The target is an Spx/MgsR family transcriptional regulator from Eubacteriales.

Target sequence: MNIQIFGGGKNFDVKKAERYFKERRIPVQRVDLFEKGLSKGELRAVCRALGSAEALVDTAAKAKETVIWFQHTAEEDREAFLLEHPEILRQPIVRNGAQATVGYQPEVWKNWA

Starting antibody Fv, with each chain numbered sequentially: VH: QVQLQESGPGLVKPSETLSLTCTVSGFSSQIPMLHWVRQAPGKGLEWLGVIFTSGYTSYNTPFTSRLTISVDTSKNQFSLKLSSVTAADTAVYYCARLDFSTRMHWGQGTLVTVSS VL: EIVLTQSPDFQSVTPKEKVTITCRASQSVRNYLHWYQQKPDQSPKLLIKHASTLQSGIPSRFSGSGSGTDFTLTINSLEAEDAATYYCQQNLTWSLTFGQGTKLEIK

Here is the predicted structure of the unmutated complex.
Amino acid sequence: MNIQIFGGGKNFDVKKAERYFKERRIPVQRVDLFEKGLSKGELRAVCRALGSAEALVDTAAKAKETVIWFQHTAEEDREAFLLEHPEILRQPIVRNGAQATVGYQPEVWKNWA
Amino acid sequence: QVQLQESGPGLVKPSETLSLTCTVSGFSSQIPMLHWVRQAPGKGLEWLGVIFTSGYTSYNTPFTSRLTISVDTSKNQFSLKLSSVTAADTAVYYCARLDFSTRMHWGQGTLVTVSS
Amino acid sequence: EIVLTQSPDFQSVTPKEKVTITCRASQSVRNYLHWYQQKPDQSPKLLIKHASTLQSGIPSRFSGSGSGTDFTLTINSLEAEDAATYYCQQNLTWSLTFGQGTKLEIK
């Protein structure tokens, strides 16, 4: 397993995800979404695992104008958009190599090797 | 290729409402948002506001009380209304598509003169 | 509001000289800073996007550099046709702002 958790330090579901892996003694790389954030390659991998860039968007984010801007961004530009606008991303983003989830997903994680 | 054309009266009397239309045409004639920008004679470029085809608008702060931007998506037409105009509103008015990818499309601009 | 301040406001230059124009942002715009050229009675023309990417059809004597708050447009051997007003513009958000402009004239 090579677990990365992306999110903000104050997000409750991020804390829950950290605890899930800690209780199972699984090492985690915790990445602050608003500092280092996702690399271009990491974002591409997450979008591929989830099937779309849209799956990563929190449509209830505080930055409502930014969500609207994303929804009117051409498909080929949407990944670049999310690299520049992490404020509209769902949290946590949890990655295990080519596998990924958004939100608190223990049912999925329990089946990861 | 997107083509943008501004139209409307070239002369407006003080205290009246300036009204302009931007017509969008070309292969990708449906655009998600449109900006209005103006330039007073001898002055710099001034952003006025943006409208999304959903009807969502955002205006530059000095204009929030006087500016209305609207869209008719069935005609691919965008409108600008600026109320209570003065000589300071004399400018070339541009509509422009300035998307996230910086695919820039400016109209030719139309001069509006505010004069008695 | 993100304020962009250009320097100089005006410059009279000799052909073949190197010209440098700066743009300073009041807060970081990362690389979402773009340069336009505007000649009299024309729409602005995009020269450089994302601080340093030269647009197709723009002569290679134009270049851009910088990130964050400090940006530079350079013309490495001024041509007579480069007499124009130059603007920086940011789109970090869709609430756009422009620099006040830099007018270049040929001596």

All structures and binding outcomes described here are computed predictions, not measurements.

## Variant 1

Heavy-chain M33L + light-chain T93L ranks lower than the starting design, which remains the baseline. Heavy-chain Met33 in CDR-H1 rests against target Trp69, which light-chain Thr93 in CDR-L3 only grazes. Branched leucine may fit there less well than flexible methionine, but the variant cannot be placed reliably on the target.

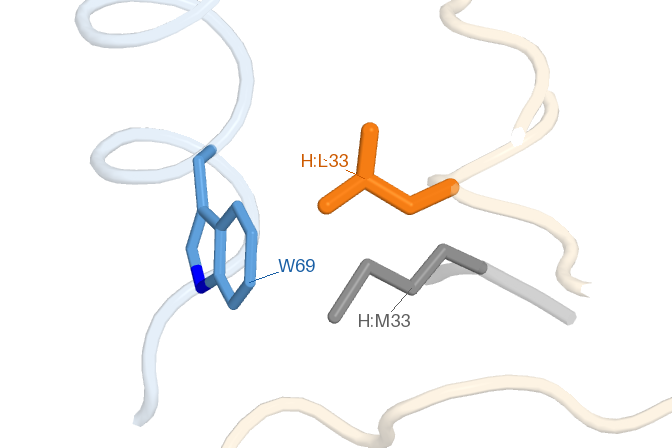
Heavy-chain M33L beside target Trp69, with the old side chain gray, the new one orange and the target blue. The close-ups each come from a single predicted structure, whose polar contacts are dashed; the text counts only contacts that most of the models share.

## Variant 2

Heavy-chain S54N + F100W is expected to hurt. Ser54 in CDR-H2 skims target His72, while Phe100 in CDR-H3 nestles among target Trp69, Ala80, Phe81 and Glu84. The larger indole may suit this patch less well, although the new binding geometry is too uncertain to tell.

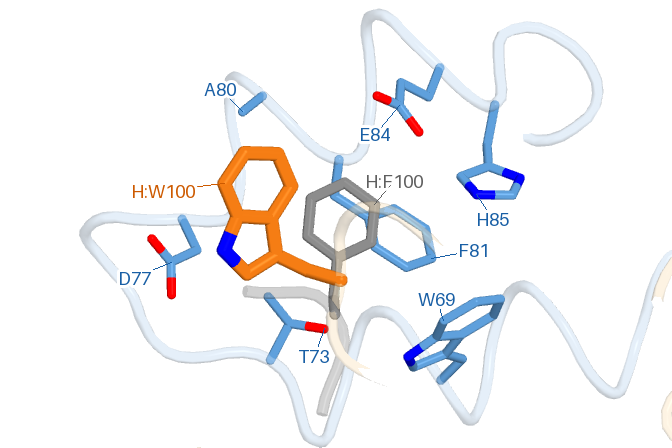
Heavy-chain F100W among target residues including Trp69, Ala80, Phe81 and Glu84.

## Variant 3

Predicted affinity is lower with heavy-chain S101T + R103I in CDR-H3. In the baseline, Ser101 hydrogen-bonds to target Asp77, and Arg103 forms salt bridges with target Glu76 and Asp77. No dependable pose emerges, but isoleucine cannot pair with these acids, a plausible cost.

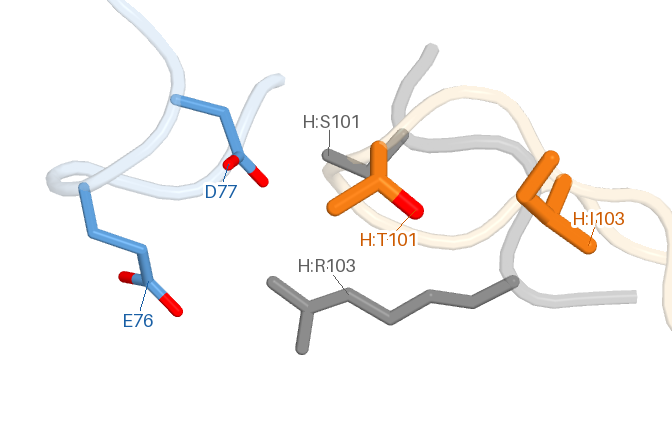
Heavy-chain S101T + R103I overlaid on the baseline pose near target Glu76 and Asp77.

## Variant 4

Heavy-chain Y56F + light-chain Y32L ranks higher and becomes the baseline. In CDR-H2, Phe56 keeps the tyrosine's contact with target Ile68 but loses its packing and hydrogen bond with Glu65. In CDR-L1, Leu32 still leans on target Glu84, now without a hydrogen bond. Heavy-chain Pro32 and Met33 also release target His72 and Trp69, respectively. These losses do not explain the gain.

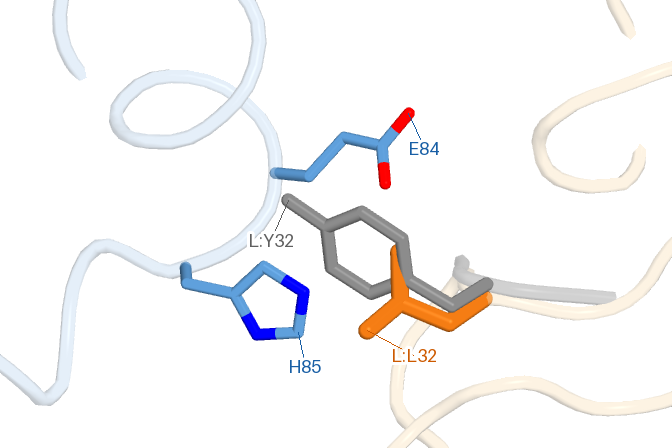
Light-chain Y32L near target Glu84 and His85, with the old binder overlaid on the new pose.

## Variant 5

The pair heavy-chain F56N + light-chain L32N lowers predicted affinity. Where phenylalanine and leucine sit against target Ile68 and Glu84, respectively, the asparagines hardly reach them. Short polar side chains probably bury too little surface at one or both sites.

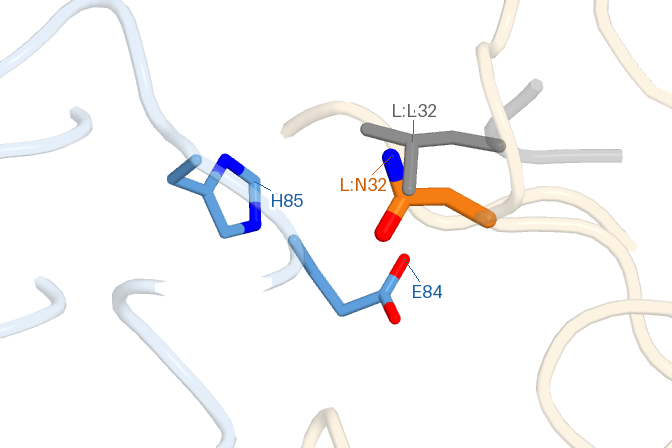
Light-chain L32N beside target Glu84 and His85.

## Variant 6

Heavy-chain T53V + S58D + L98A ranks far lower. Neither Thr53 and Ser58 in CDR-H2 nor Leu98 in CDR-H3 touches the target consistently in the baseline, and the variant has no reliable pose, so contacts offer no explanation. Altered loop support or an added negative charge near an acidic surface could be responsible.

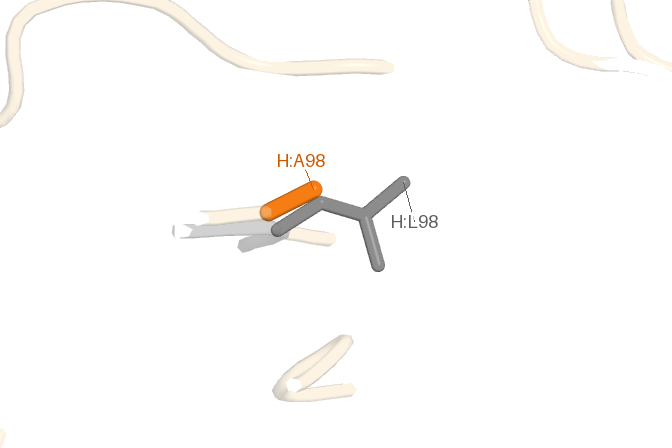
Heavy-chain L98A overlaid on the baseline pose, with no target residue close enough to draw.

## Variant 7

Light-chain R30K + N91L is expected to hurt greatly. Arg30 in CDR-L1 hydrogen-bonds to the backbone of target Glu84 and pairs with Glu87, while Asn91 in CDR-L3 lies against target Trp69. Lysine keeps the charge but lacks arginine's broad hydrogen-bonding group, and leucine removes a polar amide. Either could matter, as the variant's placement is unresolved.

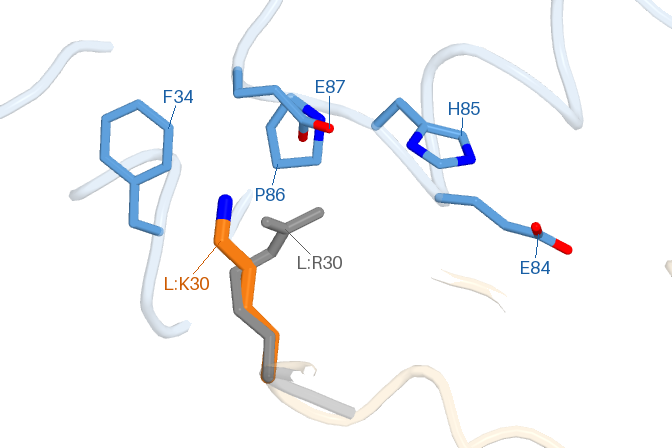
Light-chain R30K overlaid on the baseline pose near target Glu84, His85, Pro86 and Glu87.

## Variant 8

With heavy-chain S54T + light-chain L32H, predicted affinity is higher, and both mutations enter the baseline. Heavy-chain Thr54 keeps serine's hydrogen bond to target His72 and adds packing, plausibly through its methyl group. Light-chain His32 keeps leucine's contact with target Glu84 and adds a hydrogen bond to its backbone. Heavy-chain Met33 also regains target Trp69, and heavy-chain Phe100 reaches target Asp77. Either mutation could drive the gain.

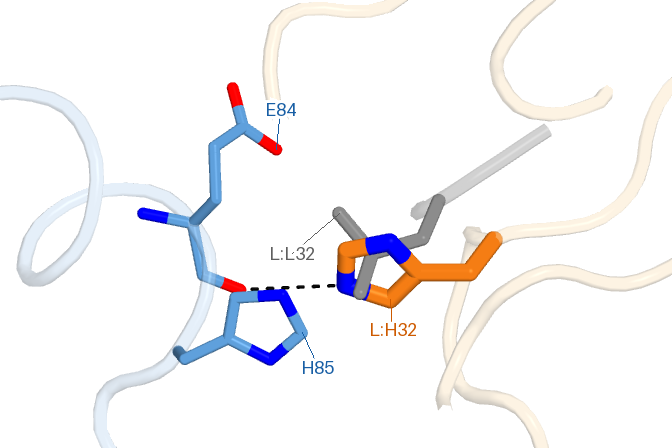
Light-chain L32H beside target Glu84 and His85.

## Variant 9

Heavy-chain F100L + light-chain H32L + T93S ranks far lower. Heavy-chain Phe100 spans target Trp69, Asp77, Ala80 and Phe81, whereas leucine meets only Asp77. Light-chain Leu32 gives up the backbone hydrogen bond to target Glu84, and light-chain position 93 remains peripheral. The lost packing and hydrogen bond are the likelier causes.

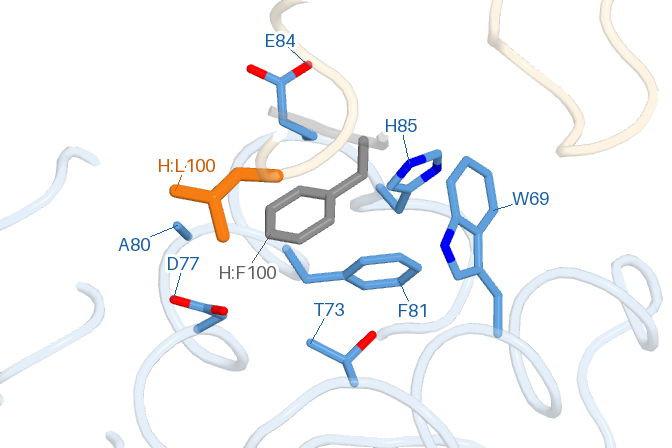
Heavy-chain F100L with target Trp69, Asp77, Ala80, Phe81 and their neighbors.

## Variant 10

Predicted affinity falls with heavy-chain M33V + F100Q + light-chain S95T. On the heavy chain, the shorter Val33 loses target Trp69, and polar Gln100 retains only target Asp77. Light-chain Thr95 in CDR-L3 loses serine's faint contact with target Glu65. New packing between heavy-chain Thr102 and target Glu84 apparently cannot replace the lost hydrophobic contact.

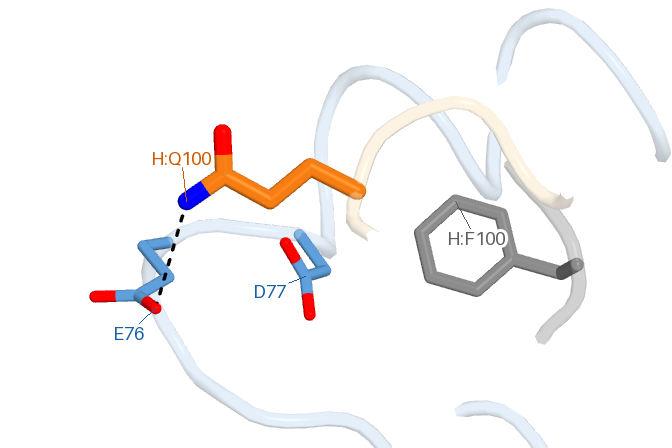
Heavy-chain F100Q near target Glu76 and Asp77, with the old binder overlaid on the new pose.

## Variant 11

Heavy-chain F52W + F100W + light-chain L92V is expected to hurt badly. Heavy-chain Trp100 extends phenylalanine's contacts to target Thr73 and Glu84, and light-chain position 92 in CDR-L3 stays marginal. However, Trp52 in CDR-H2 keeps target His72 but loses Trp69. Heavy-chain Met33 also leaves Trp69, and heavy-chain Thr54 loses its hydrogen bond to His72. Extra bulk seems to gain contact in one place while disturbing the fit nearby.

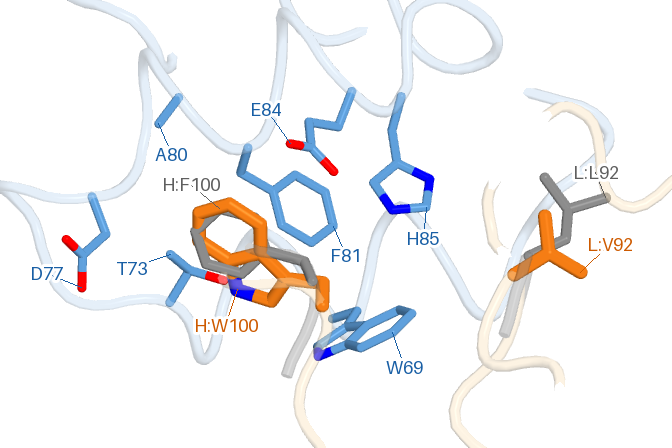
Heavy-chain F100W + light-chain L92V with target residues including Trp69, Thr73, Phe81 and Glu84.

## Variant 12

Heavy-chain F100L + light-chain H32L gives much lower predicted affinity. Heavy-chain Leu100 again holds only target Asp77, and light-chain Leu32 merely brushes target Glu84 and His85, without histidine's hydrogen bond. A large drop like that of variant 9 therefore does not require light-chain T93S.

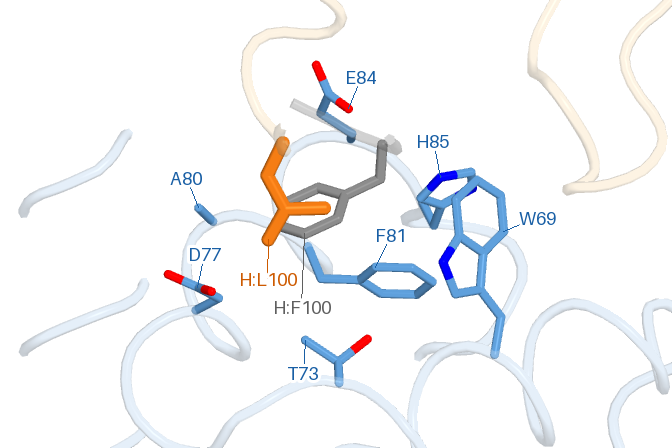
Heavy-chain F100L amid target residues including Trp69, Asp77, Ala80 and Phe81.

## Variant 13

Light-chain H32K + S95Y ranks far below the baseline. Lys32 forms a salt bridge with target Glu84 in place of histidine's packing and backbone hydrogen bond, while Tyr95 finds no lasting partner. An exposed charge pair may be a poor substitute for close fit, though the bulky tyrosine could also contribute.

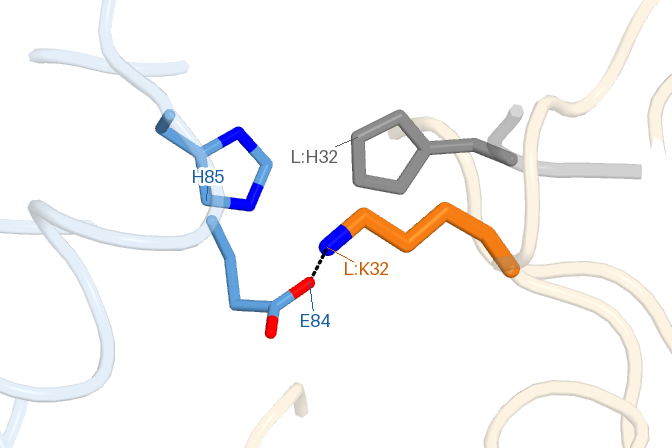
Light-chain H32K beside target Glu84 and His85.

## Variant 14

For light-chain H32L + S95K, predicted affinity is lower. Leu32 stays against target Glu84 but cannot hydrogen-bond to it. Lys95 turns a glancing contact with target Glu65 into a salt bridge, which appears insufficient to compensate.

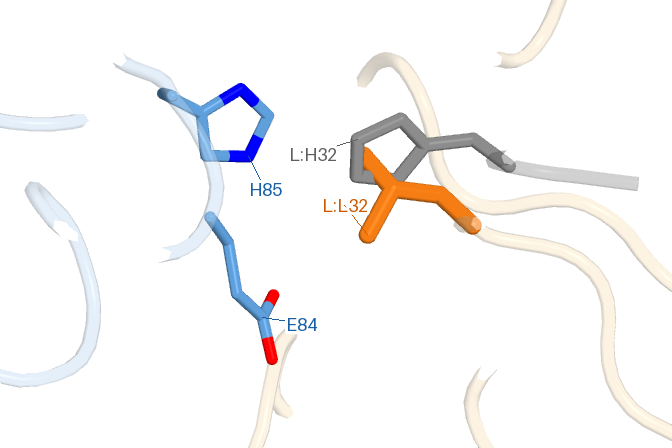
Light-chain H32L beside target Glu84 and His85.

## Variant 15

Heavy-chain F100L + light-chain H32L + N91D is expected to help and becomes the baseline. Only N91D separates it from variant 12, so that mutation accounts for the reversal in this background. Yet light-chain Asp91, like the asparagine, only grazes target Trp69, adding a faint touch on His85.

Its effect is probably indirect, perhaps a reseating of CDR-H3. In that loop, Leu100 now covers target Ala80 and Phe81, Leu98 takes up target Trp69, and Arg103 gains a salt bridge to target Glu84. Light-chain Leu32 keeps its packing on Glu84 without the hydrogen bond.

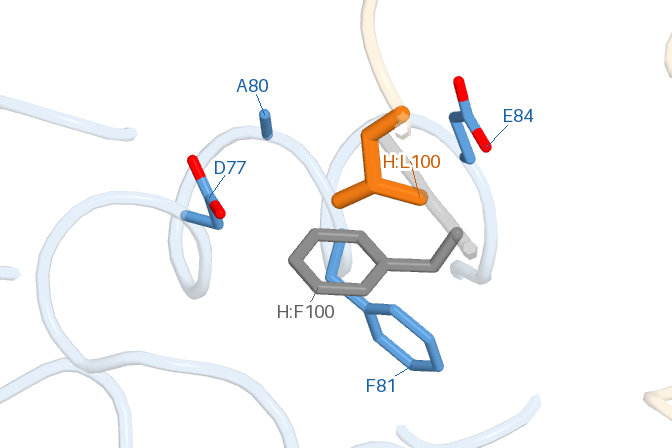
Heavy-chain F100L near target Asp77, Ala80, Phe81 and Glu84, with the old binder overlaid on the new pose.

## Variant 16

Heavy-chain L100R + light-chain R30W ranks far lower. Heavy-chain Arg100 abandons target Ala80 and Phe81, light-chain Trp30 loses arginine's bonds to target Glu84 and Glu87, and the binder shifts. Both mutations look mismatched, putting a charge at a hydrophobic patch and an aromatic ring where a cation meets an acid.

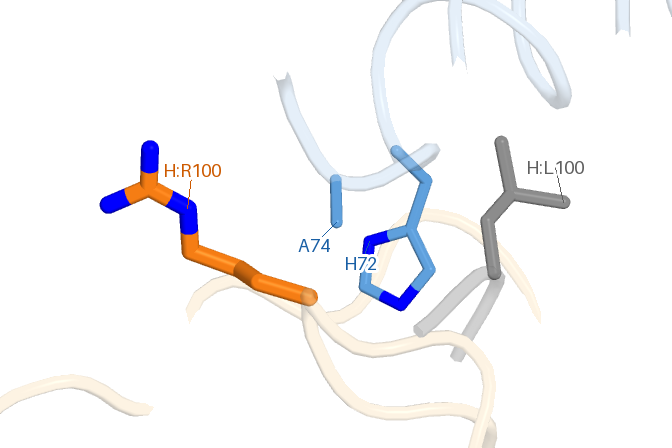
Heavy-chain L100R near target His72 and Ala74, with the old binder overlaid on the new pose.

## What the predictions favor

Variant 15 is the best design overall, ranking far higher than the start with a confidently modelled interface. It carries heavy-chain S54T + Y56F + F100L and light-chain Y32L + N91D.

Final sequence: VH: QVQLQESGPGLVKPSETLSLTCTVSGFSSQIPMLHWVRQAPGKGLEWLGVIFTTGFTSYNTPFTSRLTISVDTSKNQFSLKLSSVTAADTAVYYCARLDLSTRMHWGQGTLVTVSS VL: EIVLTQSPDFQSVTPKEKVTITCRASQSVRNLLHWYQQKPDQSPKLLIKHASTLQSGIPSRFSGSGSGTDFTLTINSLEAEDAATYYCQQDLTWSLTFGQGTKLEIK

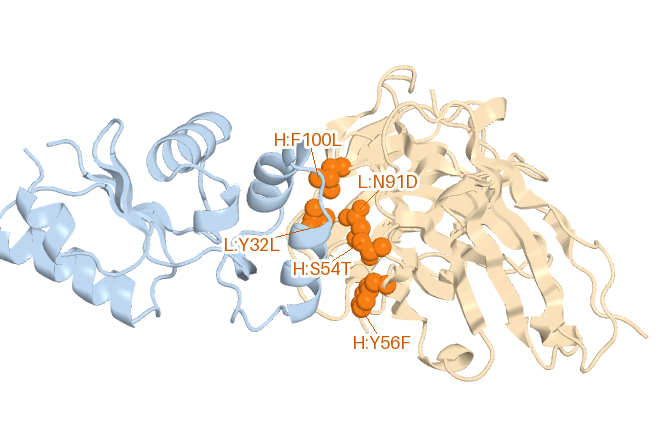
The final complex, with the target pale blue, the binder pale orange and side chains that differ from the start as orange spheres.

On this largely helical site, the predictions favor hydrophobic cover for target Trp69, supplied by heavy-chain Met33, Phe52 and Leu98 and light-chain Trp94. Target Ala80 and Phe81 call for a nonpolar side chain at heavy-chain position 100: phenylalanine, or leucine when accompanied by light-chain Asp91.

Around this core, the favored partners are a small hydroxyl side chain at heavy-chain position 54 for target His72, and arginines at heavy-chain 103 and light-chain 30 for target Glu84 and Glu87. Glu84 also takes a hydrogen bond from light-chain His50 and packing from histidine or leucine at light-chain 32.

Lower-ranking variants remove those arginines, enlarge the core phenylalanines to tryptophan, shorten heavy-chain Met33 or Leu98, make heavy-chain position 100 polar, or trade close contacts for lysine salt bridges. These are the changes to avoid, with the caution that each is seen only alongside other mutations.